# Fitting a nanobody to a charged helical surface

How can a binder grip a surface where acidic and basic side chains lie right beside hydrophobic ones? Covering nonpolar atoms is generally favorable, but covering a charge strips away water that something must replace. This is the problem posed by a helical site on a coiled coil domain-containing protein from Thermodesulfobacteriota.

Target sequence: MTDKPGKLDATKASIEQLRDEIKLKAHLGKAEAVEELERLEKKWDSFLKQCKPVAEEAGKTAGNAGAALGLVADEIKAGYERIRKLF

Starting nanobody (VHH): QVQLVESGGGLVQPGGSLRLSCAASGFTFTKYLMNWVRQPPGKGLEWVSGIGSAGKVTTYADSVEGRFTIIRDNDKKMVYLQMTSLKTEDTAVYYCARYDPSKVYPDYEHEGQGTQVTVSS

Here is the predicted structure of the unmutated complex.
Amino acid sequence: MTDKPGKLDATKASIEQLRDEIKLKAHLGKAEAVEELERLEKKWDSFLKQCKPVAEEAGKTAGNAGAALGLVADEIKAGYERIRKLF
Amino acid sequence: QVQLVESGGGLVQPGGSLRLSCAASGFTFTKYLMNWVRQPPGKGLEWVSGIGSAGKVTTYADSVEGRFTIIRDNDKKMVYLQMTSLKTEDTAVYYCARYDPSKVYPDYEHEGQGTQVTVSS
Repeated sequence: MTDKPGKLDATKASIEQLRDEIKLKAHLGKAEAVEELERLEKKWDSFLKQCKPVAEEAGKTAGNAGAALGLVADEIKAGYERIRKLF
Repeated sequence: QVQLVESGGGLVQPGGSLRLSCAASGFTFTKYLMNWVRQPPGKGLEWVSGIGSAGKVTTYADSVEGRFTIIRDNDKKMVYLQMTSLKTEDTAVYYCARYDPSKVYPDYEHEGQGTQVTVSS
């Protein structure tokens, strides 16, 4: 724990580990669980695309957008935690 | 071109050990999850083990958990399967497979010829 990434970066890293856990078992999942995973994967992809321009902006607009993305990241993480239990 | 080349199989007695290797080339190795799958005689493919792109997350089929260990070396673009306490039921052709993390299902693209493991007393 020498350098601590920002909360958003830490949440993204947690999501990536959750995704690996789920994807390595995805072939065992029922169709309903796989459909839920597909929907959440689309949210994750959209979230990553939204993060890129915010990281490149400056000023108060970037700060407000970053806070909103943090809330979205938390929701996505909770979604992957719920889906993990289905596999 | 994408290549996965398996090696390290052989004939062993029950209780024995083997280490399988998979050499990868022709793609960005660190972008992919990697799996071992096997095909027992006269049967279809059976998933054995998987490993995340960073090498930190591992998963195992119930039948091999505690006996097999999957490892990857991203610098050398290698995947390994260390097998111990081998049983006759482990007899199969073993393949490594890459798994594109942008997909929900593994599709086992570009499997090599596999490596035969035979466990016989």

Every structure here is a computed model of target and binder, and every outcome is a prediction drawn from those models, not a measurement. Residues are numbered sequentially along each chain, without an antibody numbering scheme. Mutations are always in the binder, and each variant is built on and compared with the running best, initially the starting nanobody.

## V104P

What happens when valine gives way to proline?

Result: The mutation is predicted to be tolerated, and the running best stays unchanged. V104 rests against target L37 and E38, whereas proline keeps only E38. The L37 contact therefore appears dispensable here.

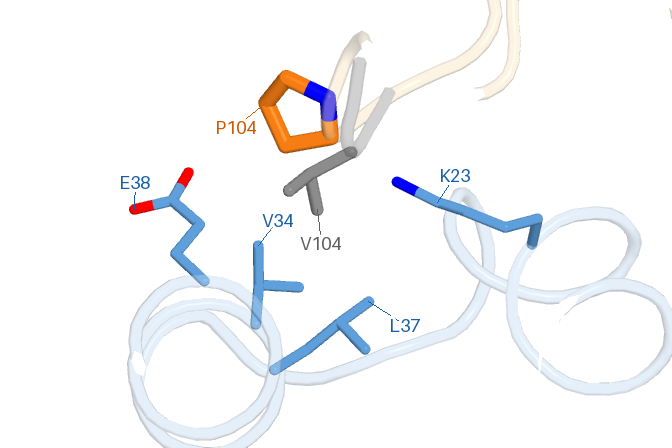
V104P is shown with the old side chain in gray, the new one in orange, and target K23, V34, L37 and E38 in blue. Each close-up shows one of several predicted models, with close polar atoms joined by dashes; a bond that most other predictions lack is treated as absent in the text.

## Y99N

How does a small amide fare in place of an aromatic ring?

Result: The predicted effect is neutral, so Y99 stays. Tyrosine lies against target K23, while asparagine finds no lasting partner on the target. A visible contact can apparently be lost at little net cost.

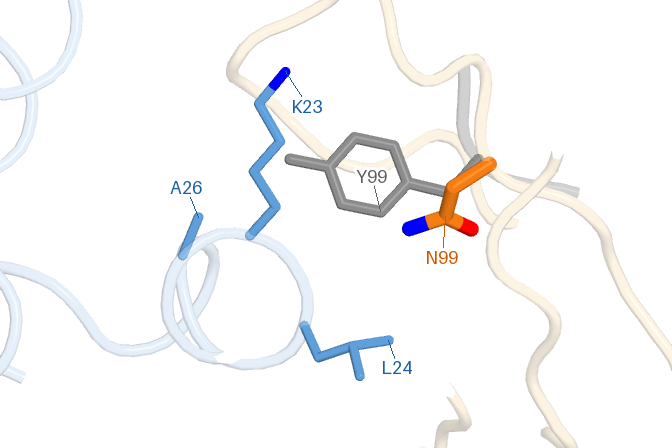
Y99N is shown with target K23, L24 and A26.

## S102T

Does an extra methyl group matter here?

Result: Threonine is predicted to be tolerated but is not adopted. S102 only grazes target K23, which suggests a minor role. The variant cannot be placed reliably on the target, however, so its contacts cannot explain the outcome.

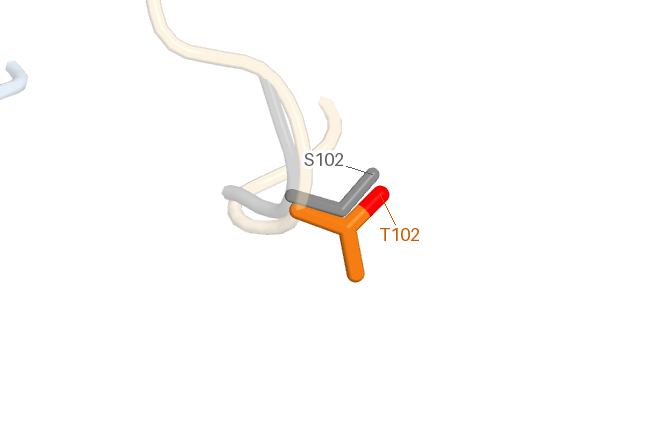
S102T is shown with no target residue near enough to draw.

## S53R

What follows from exchanging serine for a long, positively charged arginine?

Result: The predicted effect is strongly positive, and this variant becomes the running best. Serine hardly reaches target D20. Arginine lies along target E16 and D20, forms salt bridges with both and hydrogen-bonds to the E16 backbone, while its own backbone bonds to D20. Pairing with these acids probably outweighs repulsion from nearby target R19. Elsewhere, binder V57 shifts from target D20 to L24.

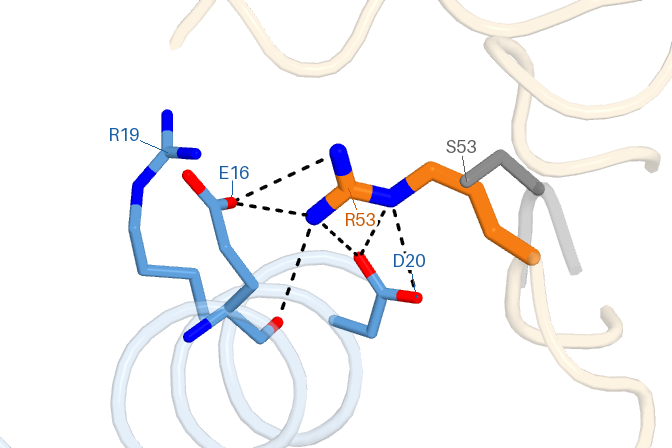
S53R is shown with target E16, R19 and D20.

## N35F + Y108Q

What if one position gains an aromatic ring while another loses one?

Result: The pair is predicted to be severely damaging and is discarded. Beforehand, binder N35 brushes target L24, and binder Y108 hydrogen-bonds to target H27. Afterward, no dependable binding arrangement emerges. Crowding by phenylalanine and loss of the tyrosine's interaction are both plausible causes, but they cannot be separated.

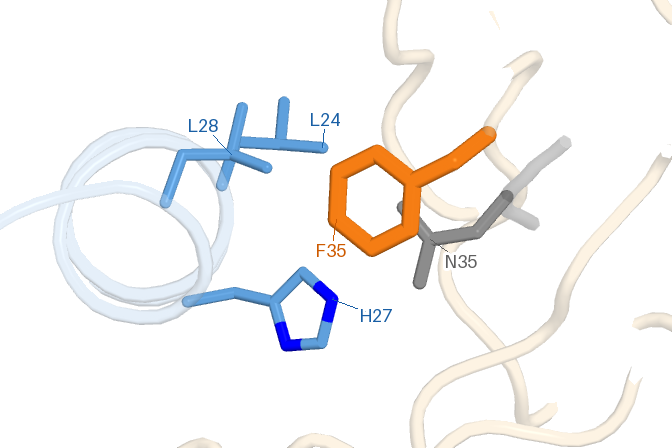
N35F is shown with target L24, H27 and L28.

## R53H

How does histidine compare with arginine?

Result: The predicted effect is negative, and R53 remains. Histidine hydrogen-bonds to target D20 through its side chain and backbone, but the salt bridges and all contact with target E16 disappear. Being shorter and mostly uncharged, it seems less suited to spanning these acids.

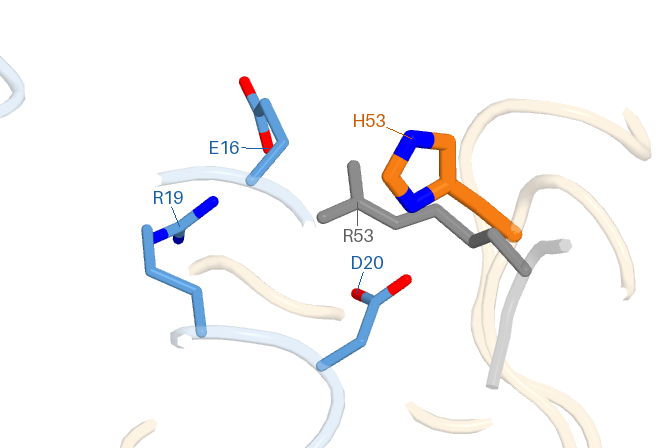
R53H is shown with target E16, R19 and D20.

## R53K + Y99D

What comes of lysine at 53 together with aspartate at 99?

Result: This combination is predicted to be damaging and is set aside. Lysine preserves the salt bridges to target E16 and D20, but lacks arginine's packing on E16 and its bond to that residue's backbone. Binder D99 trades packing on target K23 for a hydrogen bond to target H27. Charge alone may be insufficient at 53, although the aspartate could equally be responsible.

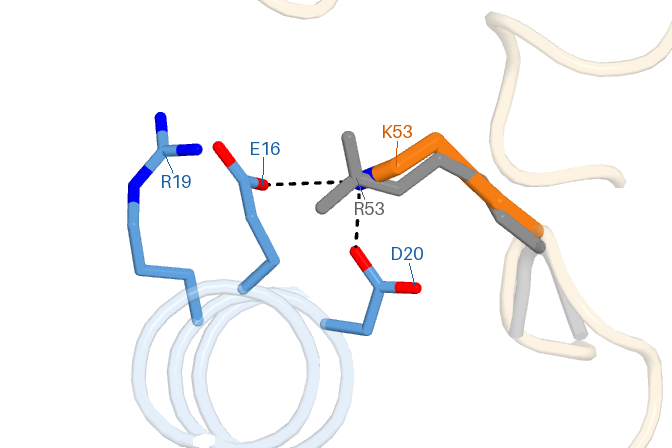
R53K is shown with target E16, R19 and D20.

## L33Y

How does the design respond when leucine becomes a larger, hydroxyl-bearing tyrosine?

Result: The predicted effect is negative, so leucine stays. L33 sits against target D20 and L24. Tyrosine keeps both, reaches target K23 and hydrogen-bonds to D20, but binder R53 loses its packing and backbone hydrogen bond to that same aspartate. The new contacts seem to displace more valuable ones.

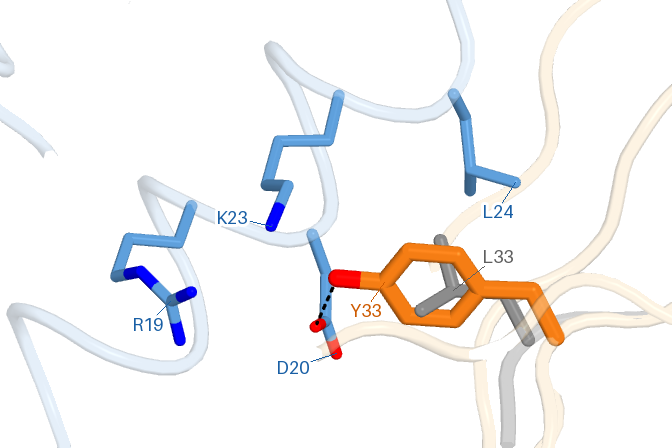
L33Y is shown with target R19, D20, K23 and L24.

## Y105Q

What does a flexible amide do in place of this tyrosine?

Result: Glutamine is predicted to be advantageous and joins the running best. Y105 covers target A26, H27 and V34. Q105 gives up H27 but adds a hydrogen bond to the A26 backbone, while binder P106 and Y108 settle against H27. These gains may explain the improvement, even though binder R53 loses its bond to the target E16 backbone in this model.

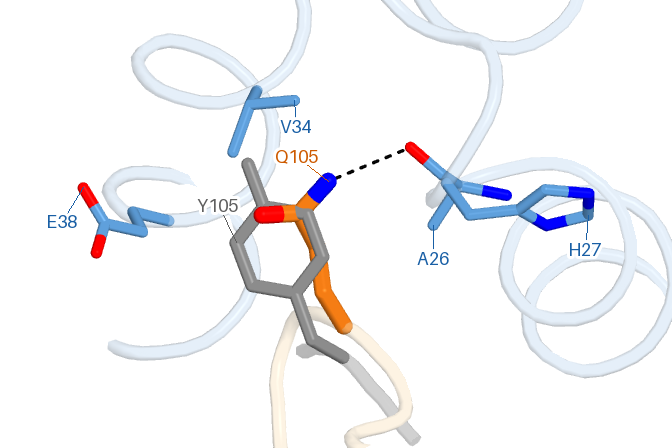
Y105Q is shown with target A26, H27, V34 and E38.

## A54L + T59H

What happens when both of these small side chains grow?

Result: Together they have a positive predicted effect, and both are carried forward. Binder A54 skims target D20, and leucine only skims Q17 and D20. Binder H59 meets target L24 and K25, just as threonine does, while binder P106 loses target H27. The contacts do not explain the gain, and neither mutation can be credited alone.

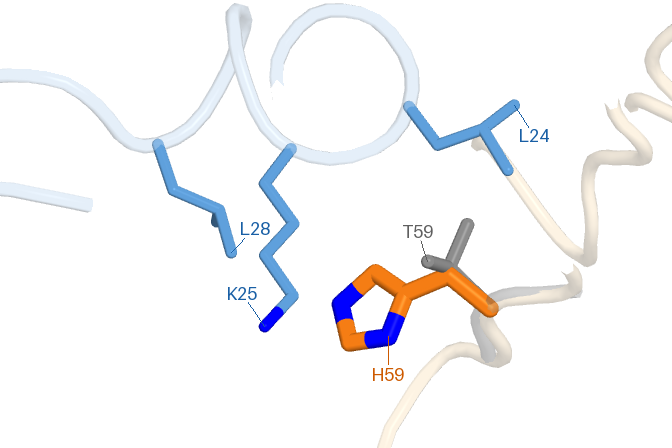
T59H is shown with target L24, K25 and L28.

## P101S

Does it matter if rigid proline becomes serine?

Result: The change is predicted to be tolerated, with no gain, so P101 is retained. Both residues hydrogen-bond to target R19 and K23 through their backbone, which probably explains why this side-chain exchange matters little.

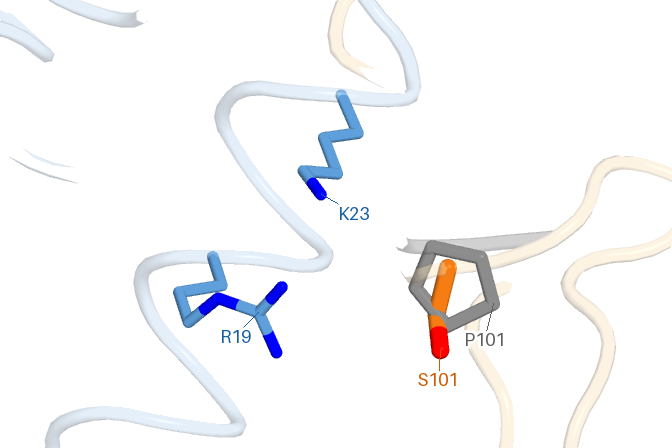
P101S is shown with target R19 and K23.

## G52N + Q105M

What if glycine acquires an amide side chain while glutamine becomes methionine?

Result: The predicted effect is strongly negative, and neither mutation is kept. Binder G52 scarcely meets target D20 and L24. Asparagine presses against D20, and binder R53 loses its packing and backbone bond there, as with L33Y. Methionine touches target A26, H27 and V34 but lacks glutamine's hydrogen bond to the A26 backbone. Either disturbance could contribute.

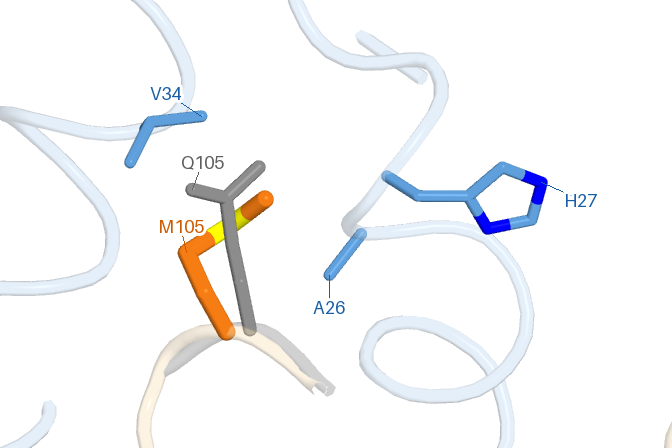
Q105M is shown with target A26, H27 and V34.

## R53E + Y99Q

How does a charge reversal at 53 fare alongside glutamine at 99?

Result: The variant is predicted to be highly damaging and is dropped. In the running best, R53 pairs with target E16 and D20, and Y99 leans on target K23. The variant has no trustworthy placement. Repulsion between glutamate and the target's acids is a likely cause, consistent with the other variants at 53, although Y99Q may contribute.

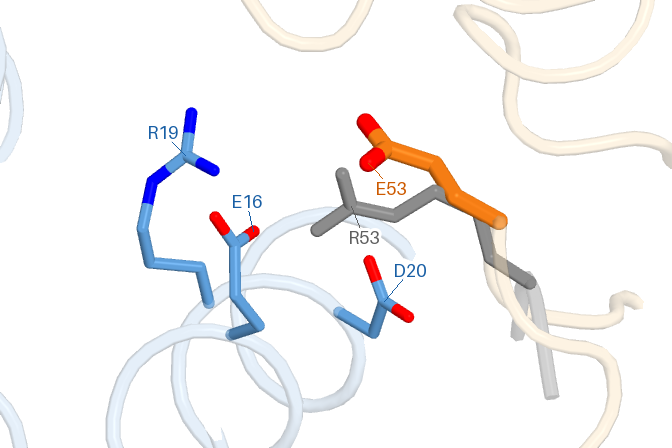
R53E is shown with target E16, R19 and D20.

## V57P + H59T

What results from proline at 57 and a return to threonine at 59?

Result: The predicted effect is negative, leaving the running best as it is. Binder V57 contacts target Q17, E21 and L24, and proline exchanges Q17 for D20. Binder K56 gains a backbone hydrogen bond to target Q17, while position 59 keeps target L24 and K25. The contacts offer no clear cause; proline's constraint on the backbone or the loss of histidine might be involved.

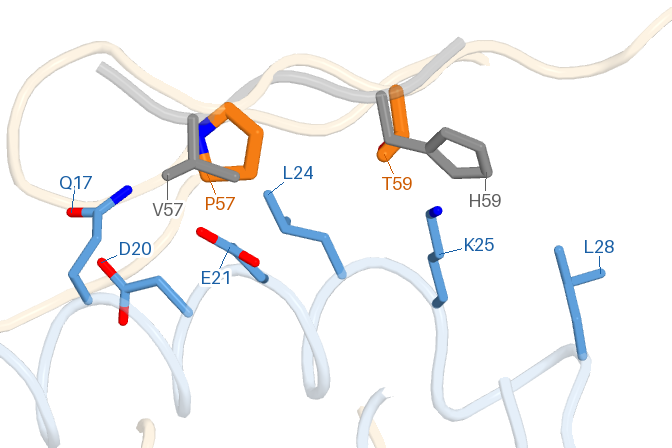
V57P + H59T is shown with target Q17, D20, E21, L24, K25 and L28.

## H59K

What does a full positive charge do at this position?

Result: Lysine is predicted to be tolerated, and H59 stays. It preserves histidine's contacts with target L24 and K25 and adds a salt bridge to target E21, but binder V57 loses target Q17 and L24. That loss, or the cost of removing water from the charges, may cancel the benefit.

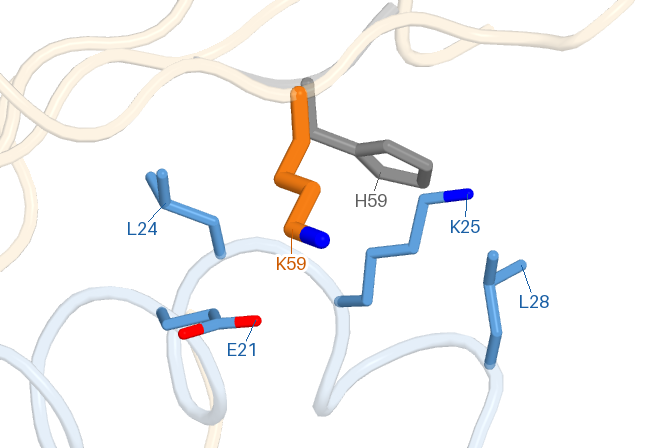
H59K is shown with target E21, L24, K25 and L28.

## L33K

How does lysine fare in place of this leucine?

Result: A large negative effect is predicted, and L33 is kept. Leucine lies against target D20 and L24, whereas the lysine variant's position on the target is uncertain. Although an acid is nearby, this spot probably needs a compact nonpolar side chain, which would also fit the L33Y outcome.

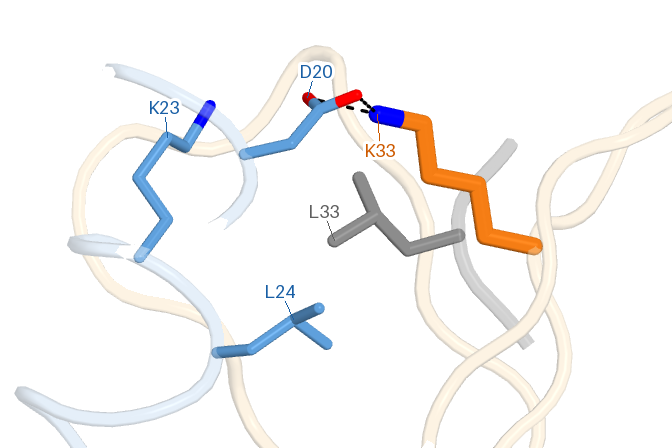
L33K is shown with target D20, K23 and L24.

## G50V + P101D

What happens when glycine becomes valine and proline becomes aspartate?

Result: The pair is predicted to be severely damaging and is not carried forward. Binder G50 lies just within reach of target L24, and the binder P101 backbone bonds to target R19 and K23. With both changed, the modeled complex is unreliable, and this variant alone cannot show which mutation is responsible.

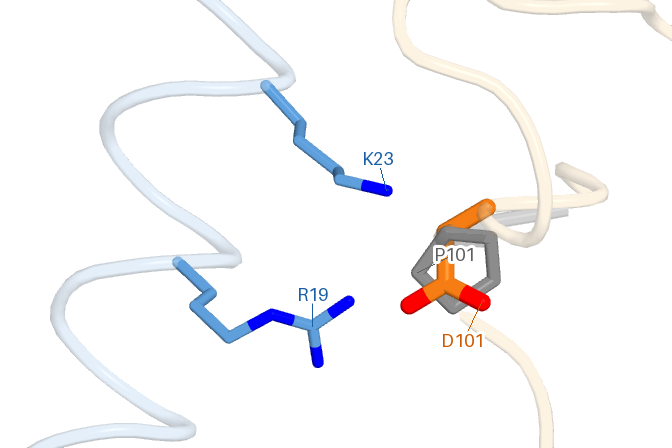
P101D is shown with target R19 and K23.

## G50V

What does the valine do on its own?

Result: Its predicted effect is strongly negative, so glycine remains. Again, no convincing complex emerges. G50V is thus enough for a large loss, leaving the effect of P101D unknown. Since glycine makes only glancing contact with target L24, its value may lie in the room it leaves or the backbone shape it allows.

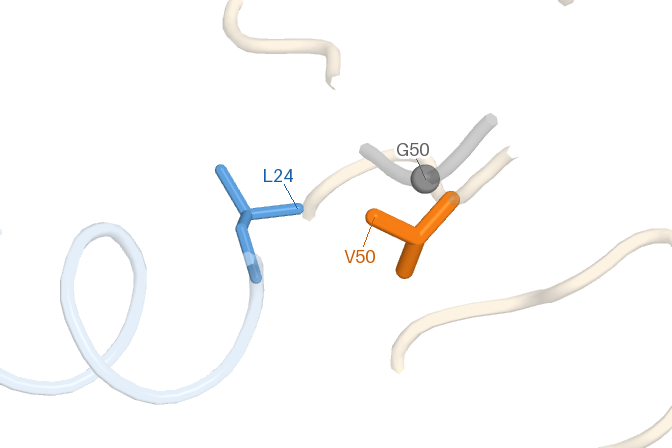
G50V is shown with target L24.

## T58S + Y108F

What follows from removing a methyl group at 58 and a hydroxyl at 108?

Result: The pair is predicted to be advantageous and enters the running best. Position 58 stays at the fringe of target L24. Binder F108 loses tyrosine's hydrogen bond to target H27 but keeps the ring packing, and binder P106 regains contact with H27. Binder V57 and H59 lose target Q17 and L24, respectively. The hydrogen bond appears unnecessary, though the gain cannot be assigned to either mutation.

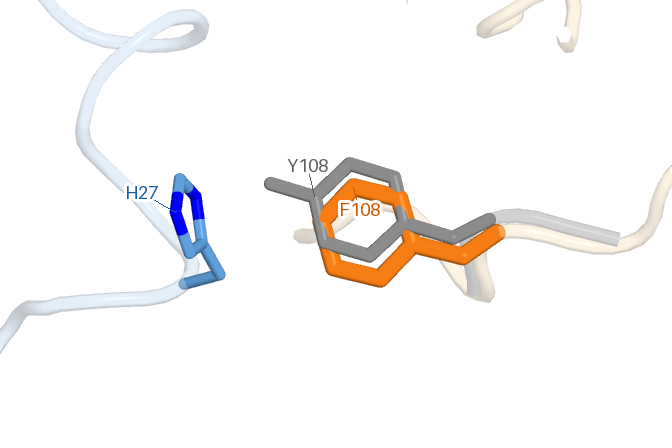
Y108F is shown with target H27.

## S53R + A54L + T58S + T59H + Y105Q + Y108F

The best design overall carries these mutations, and their combined predicted effect relative to the start is strongly positive. Its interface is modeled with confidence, although real binding remains untested.

Final sequence: QVQLVESGGGLVQPGGSLRLSCAASGFTFTKYLMNWVRQPPGKGLEWVSGIGRLGKVSHYADSVEGRFTIIRDNDKKMVYLQMTSLKTEDTAVYYCARYDPSKVQPDFEHEGQGTQVTVSS

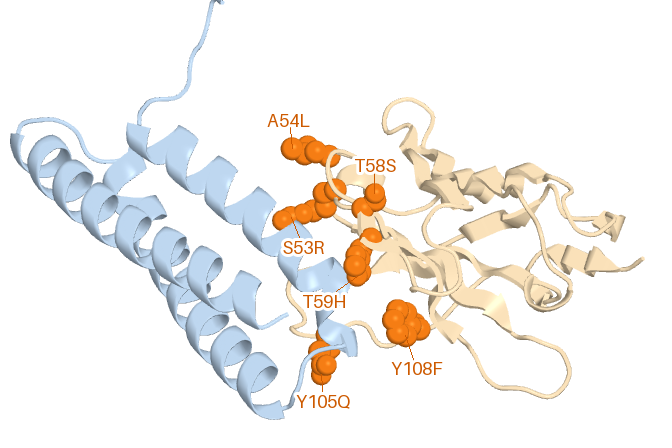
The whole final complex is shown with the target in pale blue, the binder in pale orange, and side chains that differ from the start as orange spheres.

## What this target wants from a binder

The predictions most clearly favor a long, positively charged side chain at binder position 53, where arginine spans target E16 and D20. Nearby, they favor compact, nonpolar L33 against target D20 and L24, and glycine at 50. Binder V57 and H59 extend the interface over target E21, L24 and K25, with lysine an acceptable alternative at 59.

Around target A26 and H27, the favored design uses glutamine at 105 to bond to the target backbone and an aromatic ring at 108 to pack against the histidine, alongside binder W47 and P106. The binder backbone at 101 bonds to target R19 and K23, and at 103 to K23. Positions 99, 101 and 104 each tolerate the substitution tested alone, as does 102, with an uncertain structure.

The predictions argue against tyrosine or lysine at 33, valine at 50 and histidine at 53. On evidence from a paired mutation, they also disfavor an acid at 53. More broadly, they caution against adding a contact with target D20 if it loosens the hold of binder R53 there.